# Swapping residues in an antibody against the copper chaperone CopZ

The starting design was an antibody Fv set against a mostly helical face of CopZ, a copper chaperone from Clostridia. Every structure here was computed, and every verdict on binding came from a predicted interface, not a measurement.

Target: MEKKLLIEGMSCNHCVNHVRTALTEDIKGVEVREVSLDGKYAIVNMDDSVKEEELKALIEDLGFQLIAIQ

Starting design: VH: QVQLQQSGPGLVKPSQTLSLTCGISGDSITSTHISWNWLRQSPSRGLEWLGRTVQGLFPRNDYAVSMKSRITINPDTSRNQFSLQLNSVTPEDTAVYYCARYYRYGSDGDPEGFDVWGRGTLVTVSS VL: QSVLTQPPSASGTPGQRVTISCSGSSSNIELDPVNWYQQVPGKPPKLLIYYNDERPSGVSDRFSGSKSGTSASLAISGLQSEDEADYYCEAWDLSLRAWVFGGGTKLTVL

Modelled complex:
């Protein structure tokens, strides 16, 4: 349902847009509510079909680290 | 230096299938953070995005809703190329067709957009 | 017609500054970066401005972009005869899940 993704390594102007775009376009069943550079998180609505290993792989592919899903 | 080389017939009869191929040199179709796109341009409709293939971590094809019932994009990773098939064409499909690279997640100096284009292929749909 | 609205034409004399507008909506320009393309007759479009106001390597600093709300603008300073071309804005549209383009602006250099 609603989840908080804790992300390390977002330090650039385009990072927020990259995270938002990747989560929106590359994985089905994820809707982005907020990405916070200062807070180091993304808040999403995701359905039960979304695999956590795919989220981790996507975030790491962008050059960041997925620390936790809350 | 990245170049896109288009090939395919320039004349197609109504109701037939339009087929074009785009070869990639200087880059890989599987490069991360890149999508490989087909677009077209006509005087009446201007520039239209038709669809794309994304390879790498989450391979997929995305198509414009208006084209979805007639379009297929086929990546060929072994030949480093991708194709367009548009079924059941009408004269309304007459246009210059382009393939283009979209650089999705750039770092310093990488332009995020349709940064490399093929030369274009005029396809005329006529009896 | 076009999801993004541009004036169909613009003109200026050498040395002038000309602007070309691009009007969109809350589903595209308000949310996503705007790109601009220059197209000389007989050639494919060329990426001119990306991410609202950034220039690719090799693009003159006479070209600049800006965005406010649901609108974007391309400015060309020190107008030159080789600037005569068609100019297109582009953005991702969240509702259509597609890249959308403006109808284009034909710039004439008098």
């Amino acid at each position: 349902m609603e989840k908080k993704l804790l992300i390390e390594g977002m330090s650039c102007n385009h990072c927020v847009n990259h995270v938002r775009t990747a989560l929106t376009e590359d994985i089905k069943g994820v809707e982005v509510r907020e990405v916070s550079l200062d807070g180091k998180y993304a808040i999403v609505n995701m359905d039960d079909s979304v695999k956590e290993e795919e989220l981790k792989a996507l975030i790491e592919d962008l050059g960041f680290q997925l620390i936790a899903i809350q | 230096q990245v170049q896109l080389q288009q090939s395919g017939p320039g004349l197609v009869k109504p109701s037939q299938t339009l087929s074009l191929t785009c070869g990639i040199s200087g880059d890989s179709i599987t490069s991360t953070h890149i999508s490989w796109n087909w677009l077209r341009q006509s005087p009446s409709r201007g520039l239209e995005w038709l669809g794309r293939t994304v390879q790498g971590l989450f391979p997929r094809n995305d198509y414009a809703v208006s084209m979805k019932s007639r379009i297929t994009i086929n990546p060929d990773t072994s030949r480093n190329q991708f194709s367009l098939q548009l079924n059941s064409v009408t004269p309304e499909d007459t246009a210059v067709y382009y393939c283009a690279r979209y650089y999705r997640y750039g770092s310093d100096g990488d332009p995020e957009g349709f940064d490399v284009w093929g030369r274009g292929t005029l396809v005329t749909v006529s009896s | 017609q076009s999801v993004l609205t541009q004036p169909p034409s613009a003109s200026g004399t050498p040395g002038q500054r000309v602007t070309i507008s691009c009007s969109g909506s809350s589903s595209n320009i308000e949310l996503d970066p705007v790109n601009w393309y220059q197209q000389v007759p007989g050639k494919p479009p060329k990426l001119l401005i990306y991410y609202n106001d950034e220039r690719p390597s090799g693009v003159s600093d006479r070209f600049s972009g800006s965005k406010s709300g649901t609108s974007a603008s391309l400015a060309i300073s020190g107008l030159q005869s080789e600037d005569e071309a068609d100019y297109y804005c582009e953005a991702w549209d969240l509702s259509l899940r597609a890249w959308v383009f403006g109808g284009g602006t034909k710039l004439t250099v008098l």

Numbering ran sequentially along each chain. Antibody residues are marked heavy or light, and the rest belong to CopZ.

Heavy Tyr105 lay against His18, Thr21, Ala22 and Leu62, while heavy Arg52, Arg60 and Arg104 met the acidic pair Glu25 and Asp26. Heavy His33, Leu57 and Phe58 covered the helix running from Glu54 to Asp61. Heavy Glu112 and light Pro33, Tyr51 and Glu54 gathered around His14, Asn17 and His18.

Each round altered the template, the best design so far, and only swaps predicted to improve it were carried forward.

## Round 1

Heavy D110H changed a CDR-H3 residue with no steady contact, and light E54D shortened a CDR-L2 hydrogen-bond partner of His14. Incorporating them was predicted to reduce affinity. Heavy His110 found no partner and light Asp54 only grazed His14, perhaps for lack of reach. Heavy Glu112 also lost its bond to His14, and heavy Tyr105 its bond to Ala22.

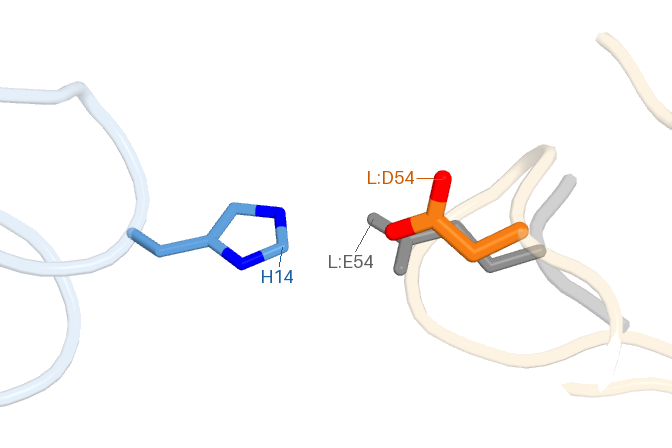
Light E54D beside His14, with the old side chain gray, the new one orange and the target blue. In every panel, a dashed line is a polar contact in that particular model; the discussion ignores those that don't recur across predictions.

## Round 2

Heavy L57Y replaced a CDR-H2 leucine resting on Ala57 and Asp61, and light L94F a CDR-L3 leucine that brushed Thr24. The computed outcome was a loss of binding. Heavy Tyr57 kept only Ala57, and light Phe94 made no lasting contact. Light Tyr51 gained a bond to Asn13's backbone, but heavy Phe58 left Glu54 and heavy Glu112 lost its His14 bond. Either ring may have disturbed the fit.

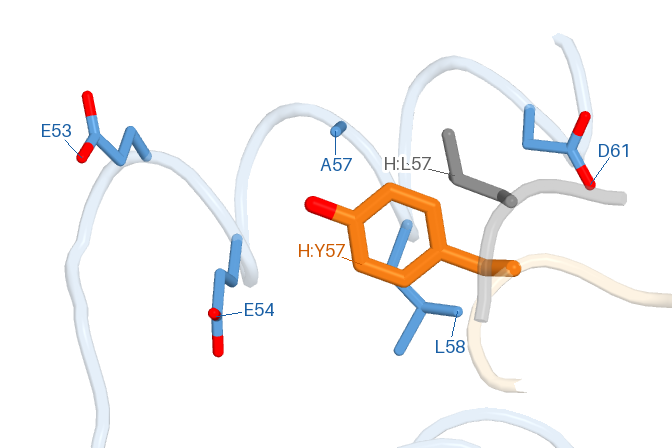
Heavy L57Y near Glu54, Ala57, Leu58 and Asp61.

## Round 3

Heavy R60D reversed a CDR-H2 charge paired with Asp26, and heavy Y105T removed the CDR-H3 ring spanning His18 to Leu62. Predicted binding was far worse than the template's. No reliable pose emerged. An acid facing acids and a cavity left by the ring were both plausible causes.

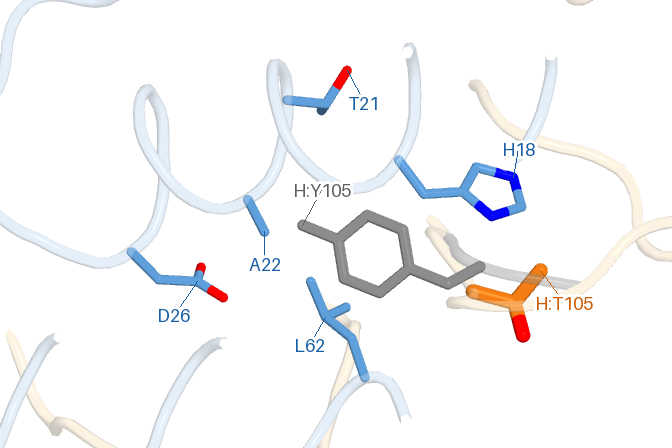
Heavy Y105T with His18, Thr21, Ala22, Asp26 and Leu62.

## Round 4

Light P33H replaced the CDR-L1 proline lying against Asn17. The modelled hold on CopZ was essentially unchanged. The histidine only skimmed Asn17, suggesting that this contact mattered little.

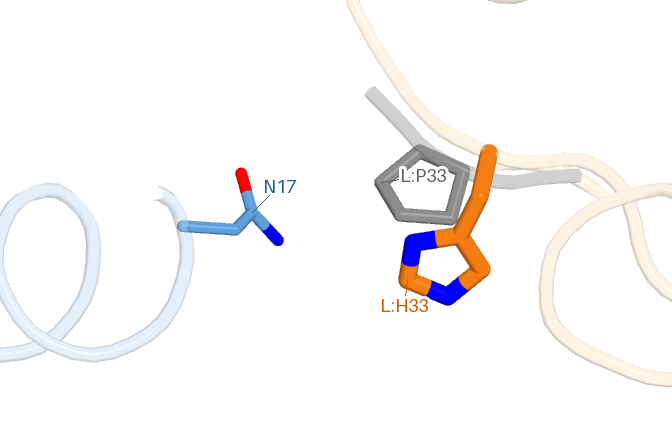
Light P33H beside Asn17.

## Round 5

Light P33V revisited the Asn17 contact, while light L94D put an acid where leucine had brushed Thr24. Incorporating both was not expected to alter affinity appreciably. The valine hardly reached Asn17 and the aspartate had no steady partner, so probably only marginal contacts were lost.

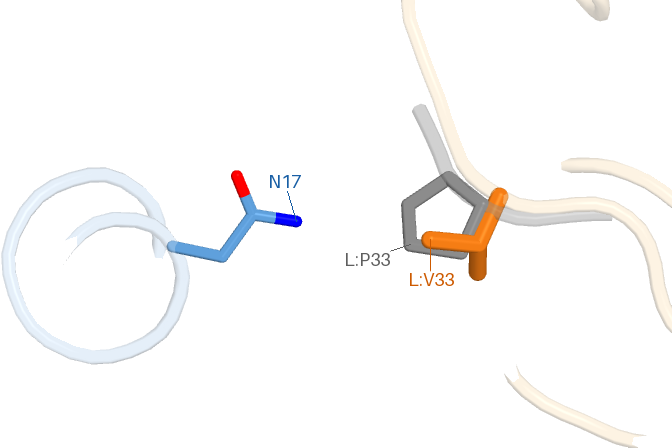
Light P33V beside Asn17.

## Round 6

Light P33I put a larger branched side chain in place of the proline on Asn17. The predicted outcome was no real change in binding. Isoleucine made no steady contact, further evidence that the interface depended little on this position.

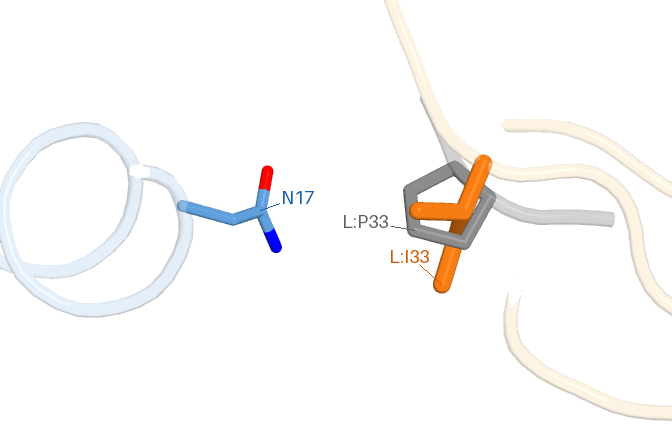
Light P33I and Asn17.

## Round 7

Heavy H33W replaced a CDR-H1 histidine hydrogen-bonded to Asp61's side chain and backbone. Heavy R60K replaced the arginine that engaged Asp26 and Glu25's backbone. Computed binding was worse than the template's. Both new residues kept the backbone bonds, and the tryptophan reached Leu62, but the side-chain bonds to Asp61 and Asp26 disappeared. Either loss could have been responsible.

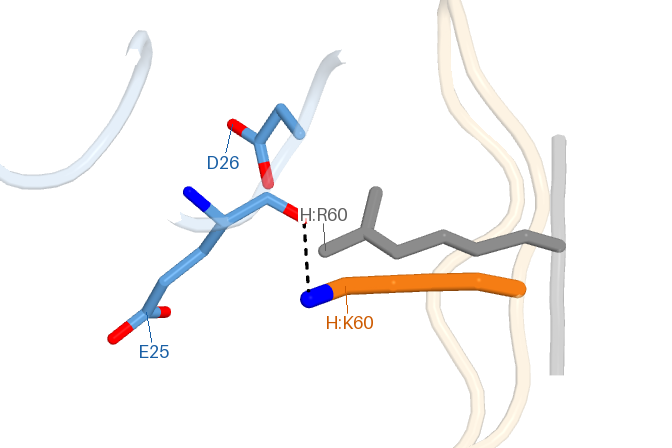
Heavy R60K beside Glu25 and Asp26.

## Round 8

Heavy R104K changed the CDR-H3 arginine bridging Glu25 and Asp26, and heavy Y105I the neighbouring ring on His18, Thr21, Ala22 and Leu62. The predicted hold loosened greatly. The complex could not be placed with confidence. Lysine preserved the charge, so suspicion fell on the lost ring, though the swaps were not separated.

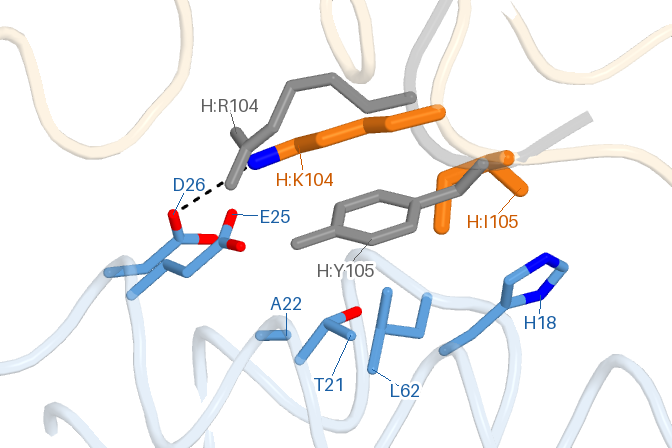
Heavy R104K and Y105I with His18, Thr21, Ala22, Glu25, Asp26 and Leu62.

## Round 9

Heavy R104Y, alone, replaced the arginine salt-bridged to Glu25 and Asp26. Incorporating it was predicted to reduce affinity sharply. No dependable pose remained to explain why. The ring may have been too bulky here, or this template may have needed the charge.

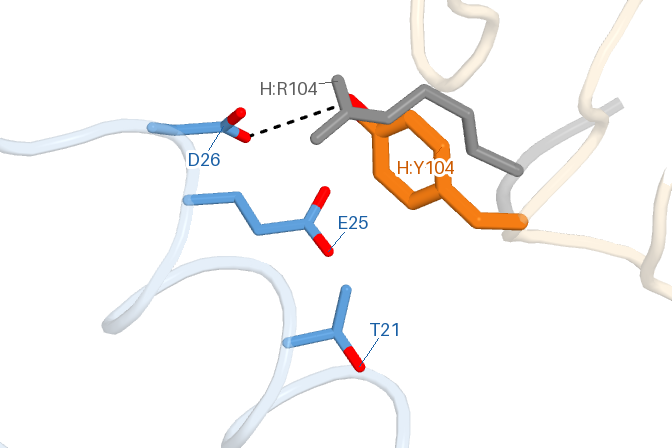
Heavy R104Y near Thr21, Glu25 and Asp26.

## Round 10

Heavy T32R in CDR-H1 and light W92R in CDR-L3 replaced residues that only grazed Asp61 and Glu25, respectively. The computed outcome was a gain in binding, and this became the template. Heavy Arg32 formed a salt bridge and a backbone hydrogen bond with Asp61, while light Arg92 lay along Glu25 and paired with its charge. Long, positive side chains apparently suited these acids, though the credit could not be divided.

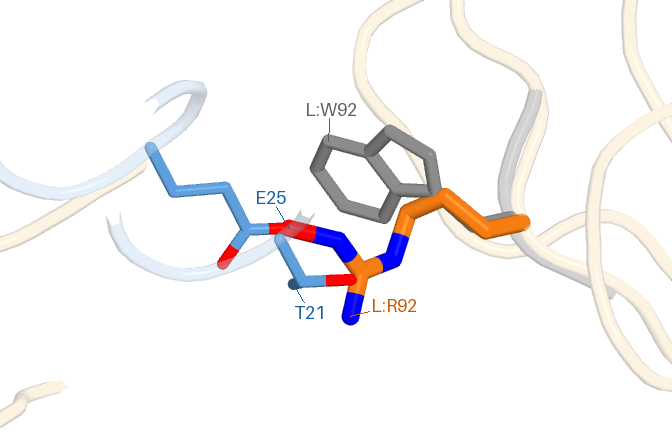
Light W92R near Thr21 and Glu25.

## Round 11

Heavy L57I reshaped the leucine on Ala57 and Asp61, and heavy R104N removed the arginine bridging Glu25 and Asp26. Predicted binding was on par with the template's. Heavy Ile57 added Leu58 to its contacts, heavy Asn104 had no steady partner, and heavy Tyr105 gained a hydrogen bond to Asp26. These gains, or light Arg92 on Glu25, may have covered the loss. Asparagine also lacked the bulk of round 9's tyrosine.

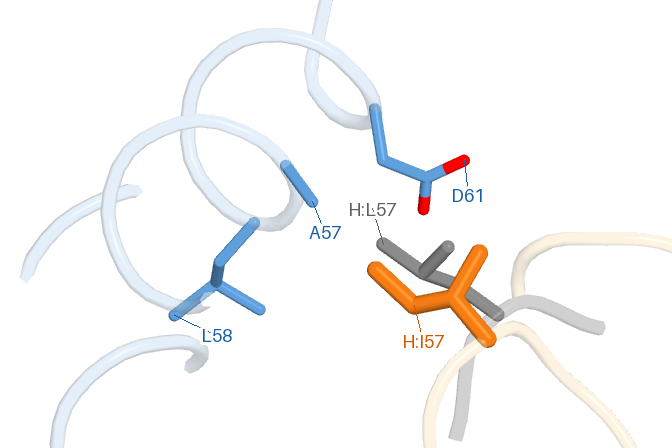
Heavy L57I against Ala57, Leu58 and Asp61.

## Round 12

Heavy F58L shrank a CDR-H2 ring that now touched Asp26, Ile27, Glu54 and Leu58. The modelled hold stayed about the same. The leucine only brushed Asp26 and Glu54, but heavy Leu57 reached Leu58 and heavy Tyr105 bonded to Asp26, possibly compensating.

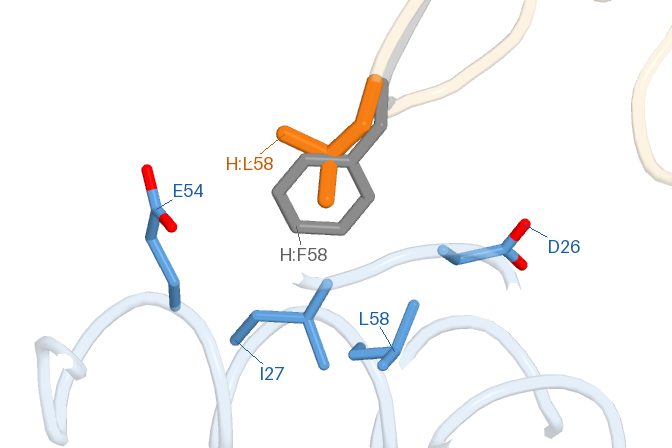
Heavy F58L with Asp26, Ile27, Glu54 and Leu58.

## Round 13

Heavy R52S removed a CDR-H2 salt bridge to Glu25. Incorporating it was predicted to leave affinity much as it was. The serine made no steady contact, and heavy Arg104 also let go of Glu25, while heavy Tyr105 bonded to Asp26. With light Arg92 in place, further charges on Glu25 may have been redundant.

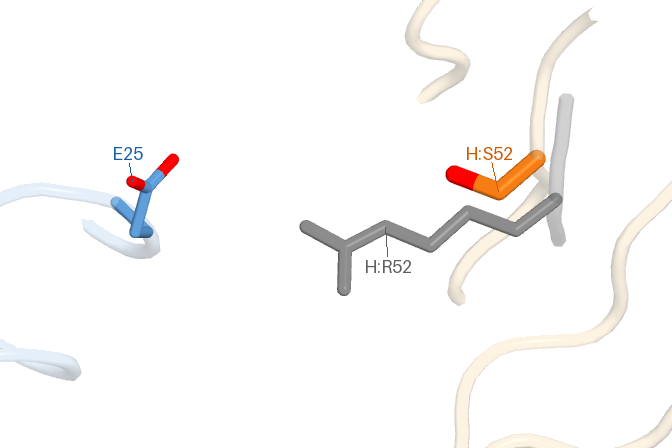
Heavy R52S and Glu25.

## Round 14

Heavy R60Y replaced the arginine that leaned on Asp26 and paired with its charge. The predicted outcome was a gain in binding, and the swap entered the template. The tyrosine lay across Glu25 and Asp26 and hydrogen-bonded to Asp26, as heavy Tyr105 now did too. Heavy Leu57 slipped off Asp61 and heavy Phe58 off Asp26. In an area already rich in arginine, a broad ring with a hydroxyl probably offered more than another charge.

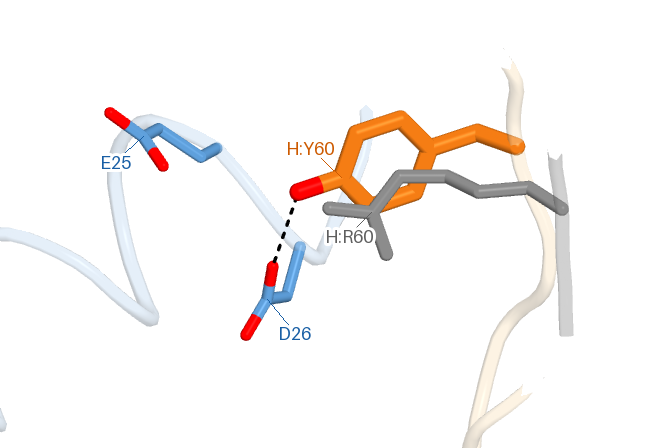
Heavy R60Y against Glu25 and Asp26.

## Round 15

Light L94D and W99S changed CDR-L3 residues that had no steady contact with CopZ. Computed binding was better than the template's, and both were carried forward. Light Ser99 stayed out of contact, and light Asp94 sat near the like charge of Glu25, so neither explained the gain directly. Light Arg97 acquired a hydrogen bond to Glu25's backbone, hinting that the loop had settled differently.

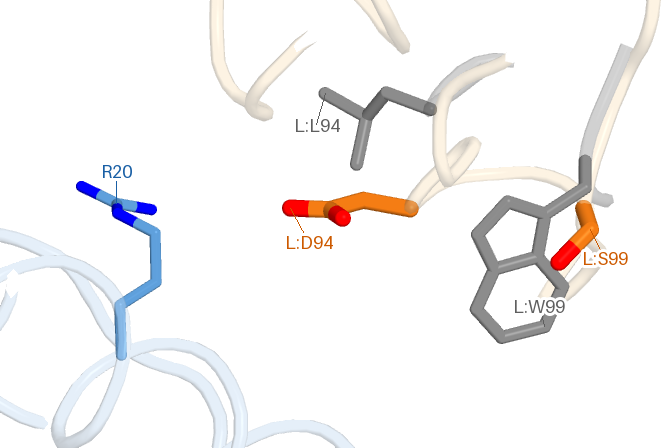
Light L94D and W99S, with Arg20 drawn.

## Round 16

Heavy Y105Q replaced the ring that covered His18, Thr21, Ala22 and Leu62 and bonded to Ala22's backbone and Asp26. The predicted hold loosened severely. Glutamine scarcely reached His18, and the pose shifted, breaking the bonds from heavy Tyr60 to Asp26 and from heavy His33 to Asp61's backbone. This lone swap suggested that the ring anchored the interface.

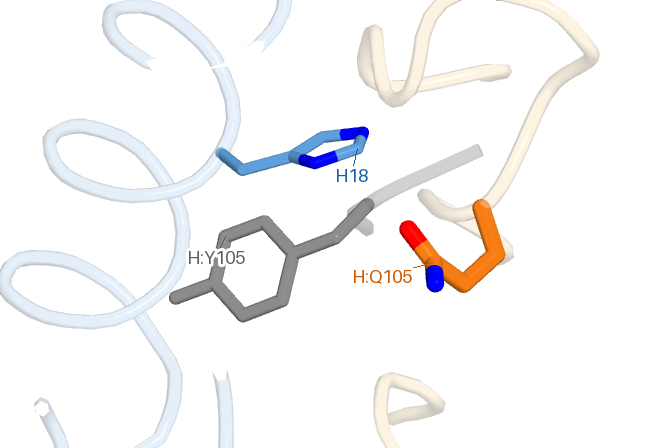
Heavy Y105Q near His18, with the old binder laid onto the new pose.

## Round 17

Heavy L57F enlarged the leucine on Ala57, and heavy Y105L put leucine in place of the ring spanning His18 to Leu62. Incorporating them was predicted to reduce affinity greatly. The pose moved again. Heavy Phe57 spread over Ala57, Leu58 and Asp61, but heavy Leu105 kept only His18 and Thr21. Leucine probably lacked the tyrosine's reach and hydrogen bonding.

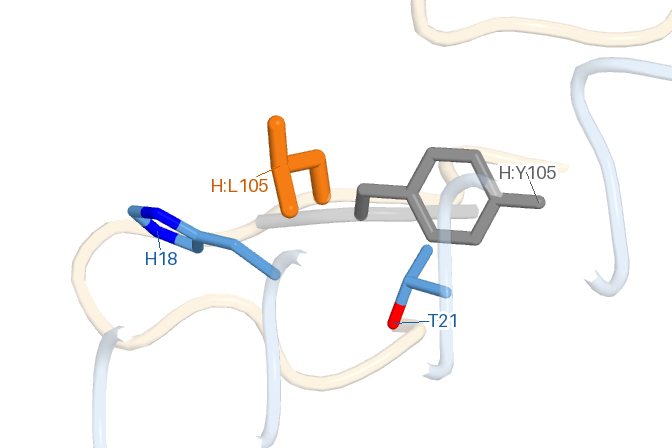
Heavy Y105L near His18 and Thr21, with the old binder laid onto the new pose.

## The final design

The best design came from round 15 and carried heavy T32R and R60Y with light W92R, L94D and W99S. Its modelled interface was confident, and its predicted binding far better than at the start.

Final design: VH: QVQLQQSGPGLVKPSQTLSLTCGISGDSITSRHISWNWLRQSPSRGLEWLGRTVQGLFPYNDYAVSMKSRITINPDTSRNQFSLQLNSVTPEDTAVYYCARYYRYGSDGDPEGFDVWGRGTLVTVSS VL: QSVLTQPPSASGTPGQRVTISCSGSSSNIELDPVNWYQQVPGKPPKLLIYYNDERPSGVSDRFSGSKSGTSASLAISGLQSEDEADYYCEARDDSLRASVFGGGTKLTVL

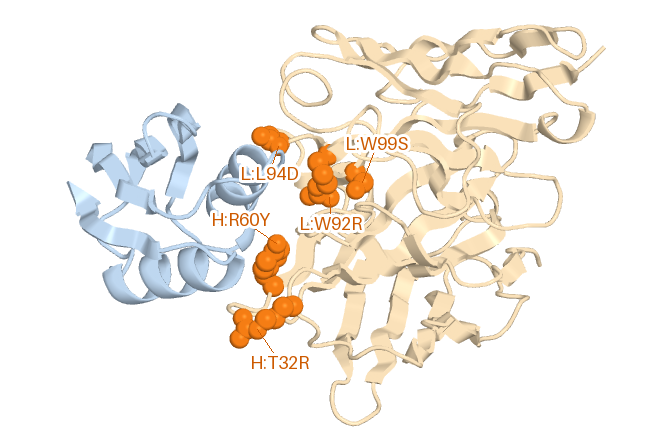
The final complex, with CopZ pale blue, the antibody pale orange and the changed side chains as orange spheres.

## What CopZ wanted from a binder

Above all, the predictions favored tyrosine at heavy 105, covering His18, Thr21, Ala22 and Leu62 and hydrogen-bonding to Ala22 and Asp26. Every design that replaced it fared far worse.

Around that anchor, they favored partners for the target's acids: heavy Arg32 and His33 at Asp61, light Arg92 at Glu25, and heavy Tyr60 across Glu25 and Asp26. On the improved template, heavy Arg52 and Arg104 each appeared dispensable. Light Asp94 and Ser99 were favored together, perhaps indirectly, while light 33 and heavy 58 tolerated the swaps tried.

The predictions argued against tyrosine at heavy 104. Less firmly, since these came in paired swaps, they disfavored rings at heavy 57, tryptophan at heavy 33, lysine or aspartate at heavy 60, and shortening light Glu54 where it met His14.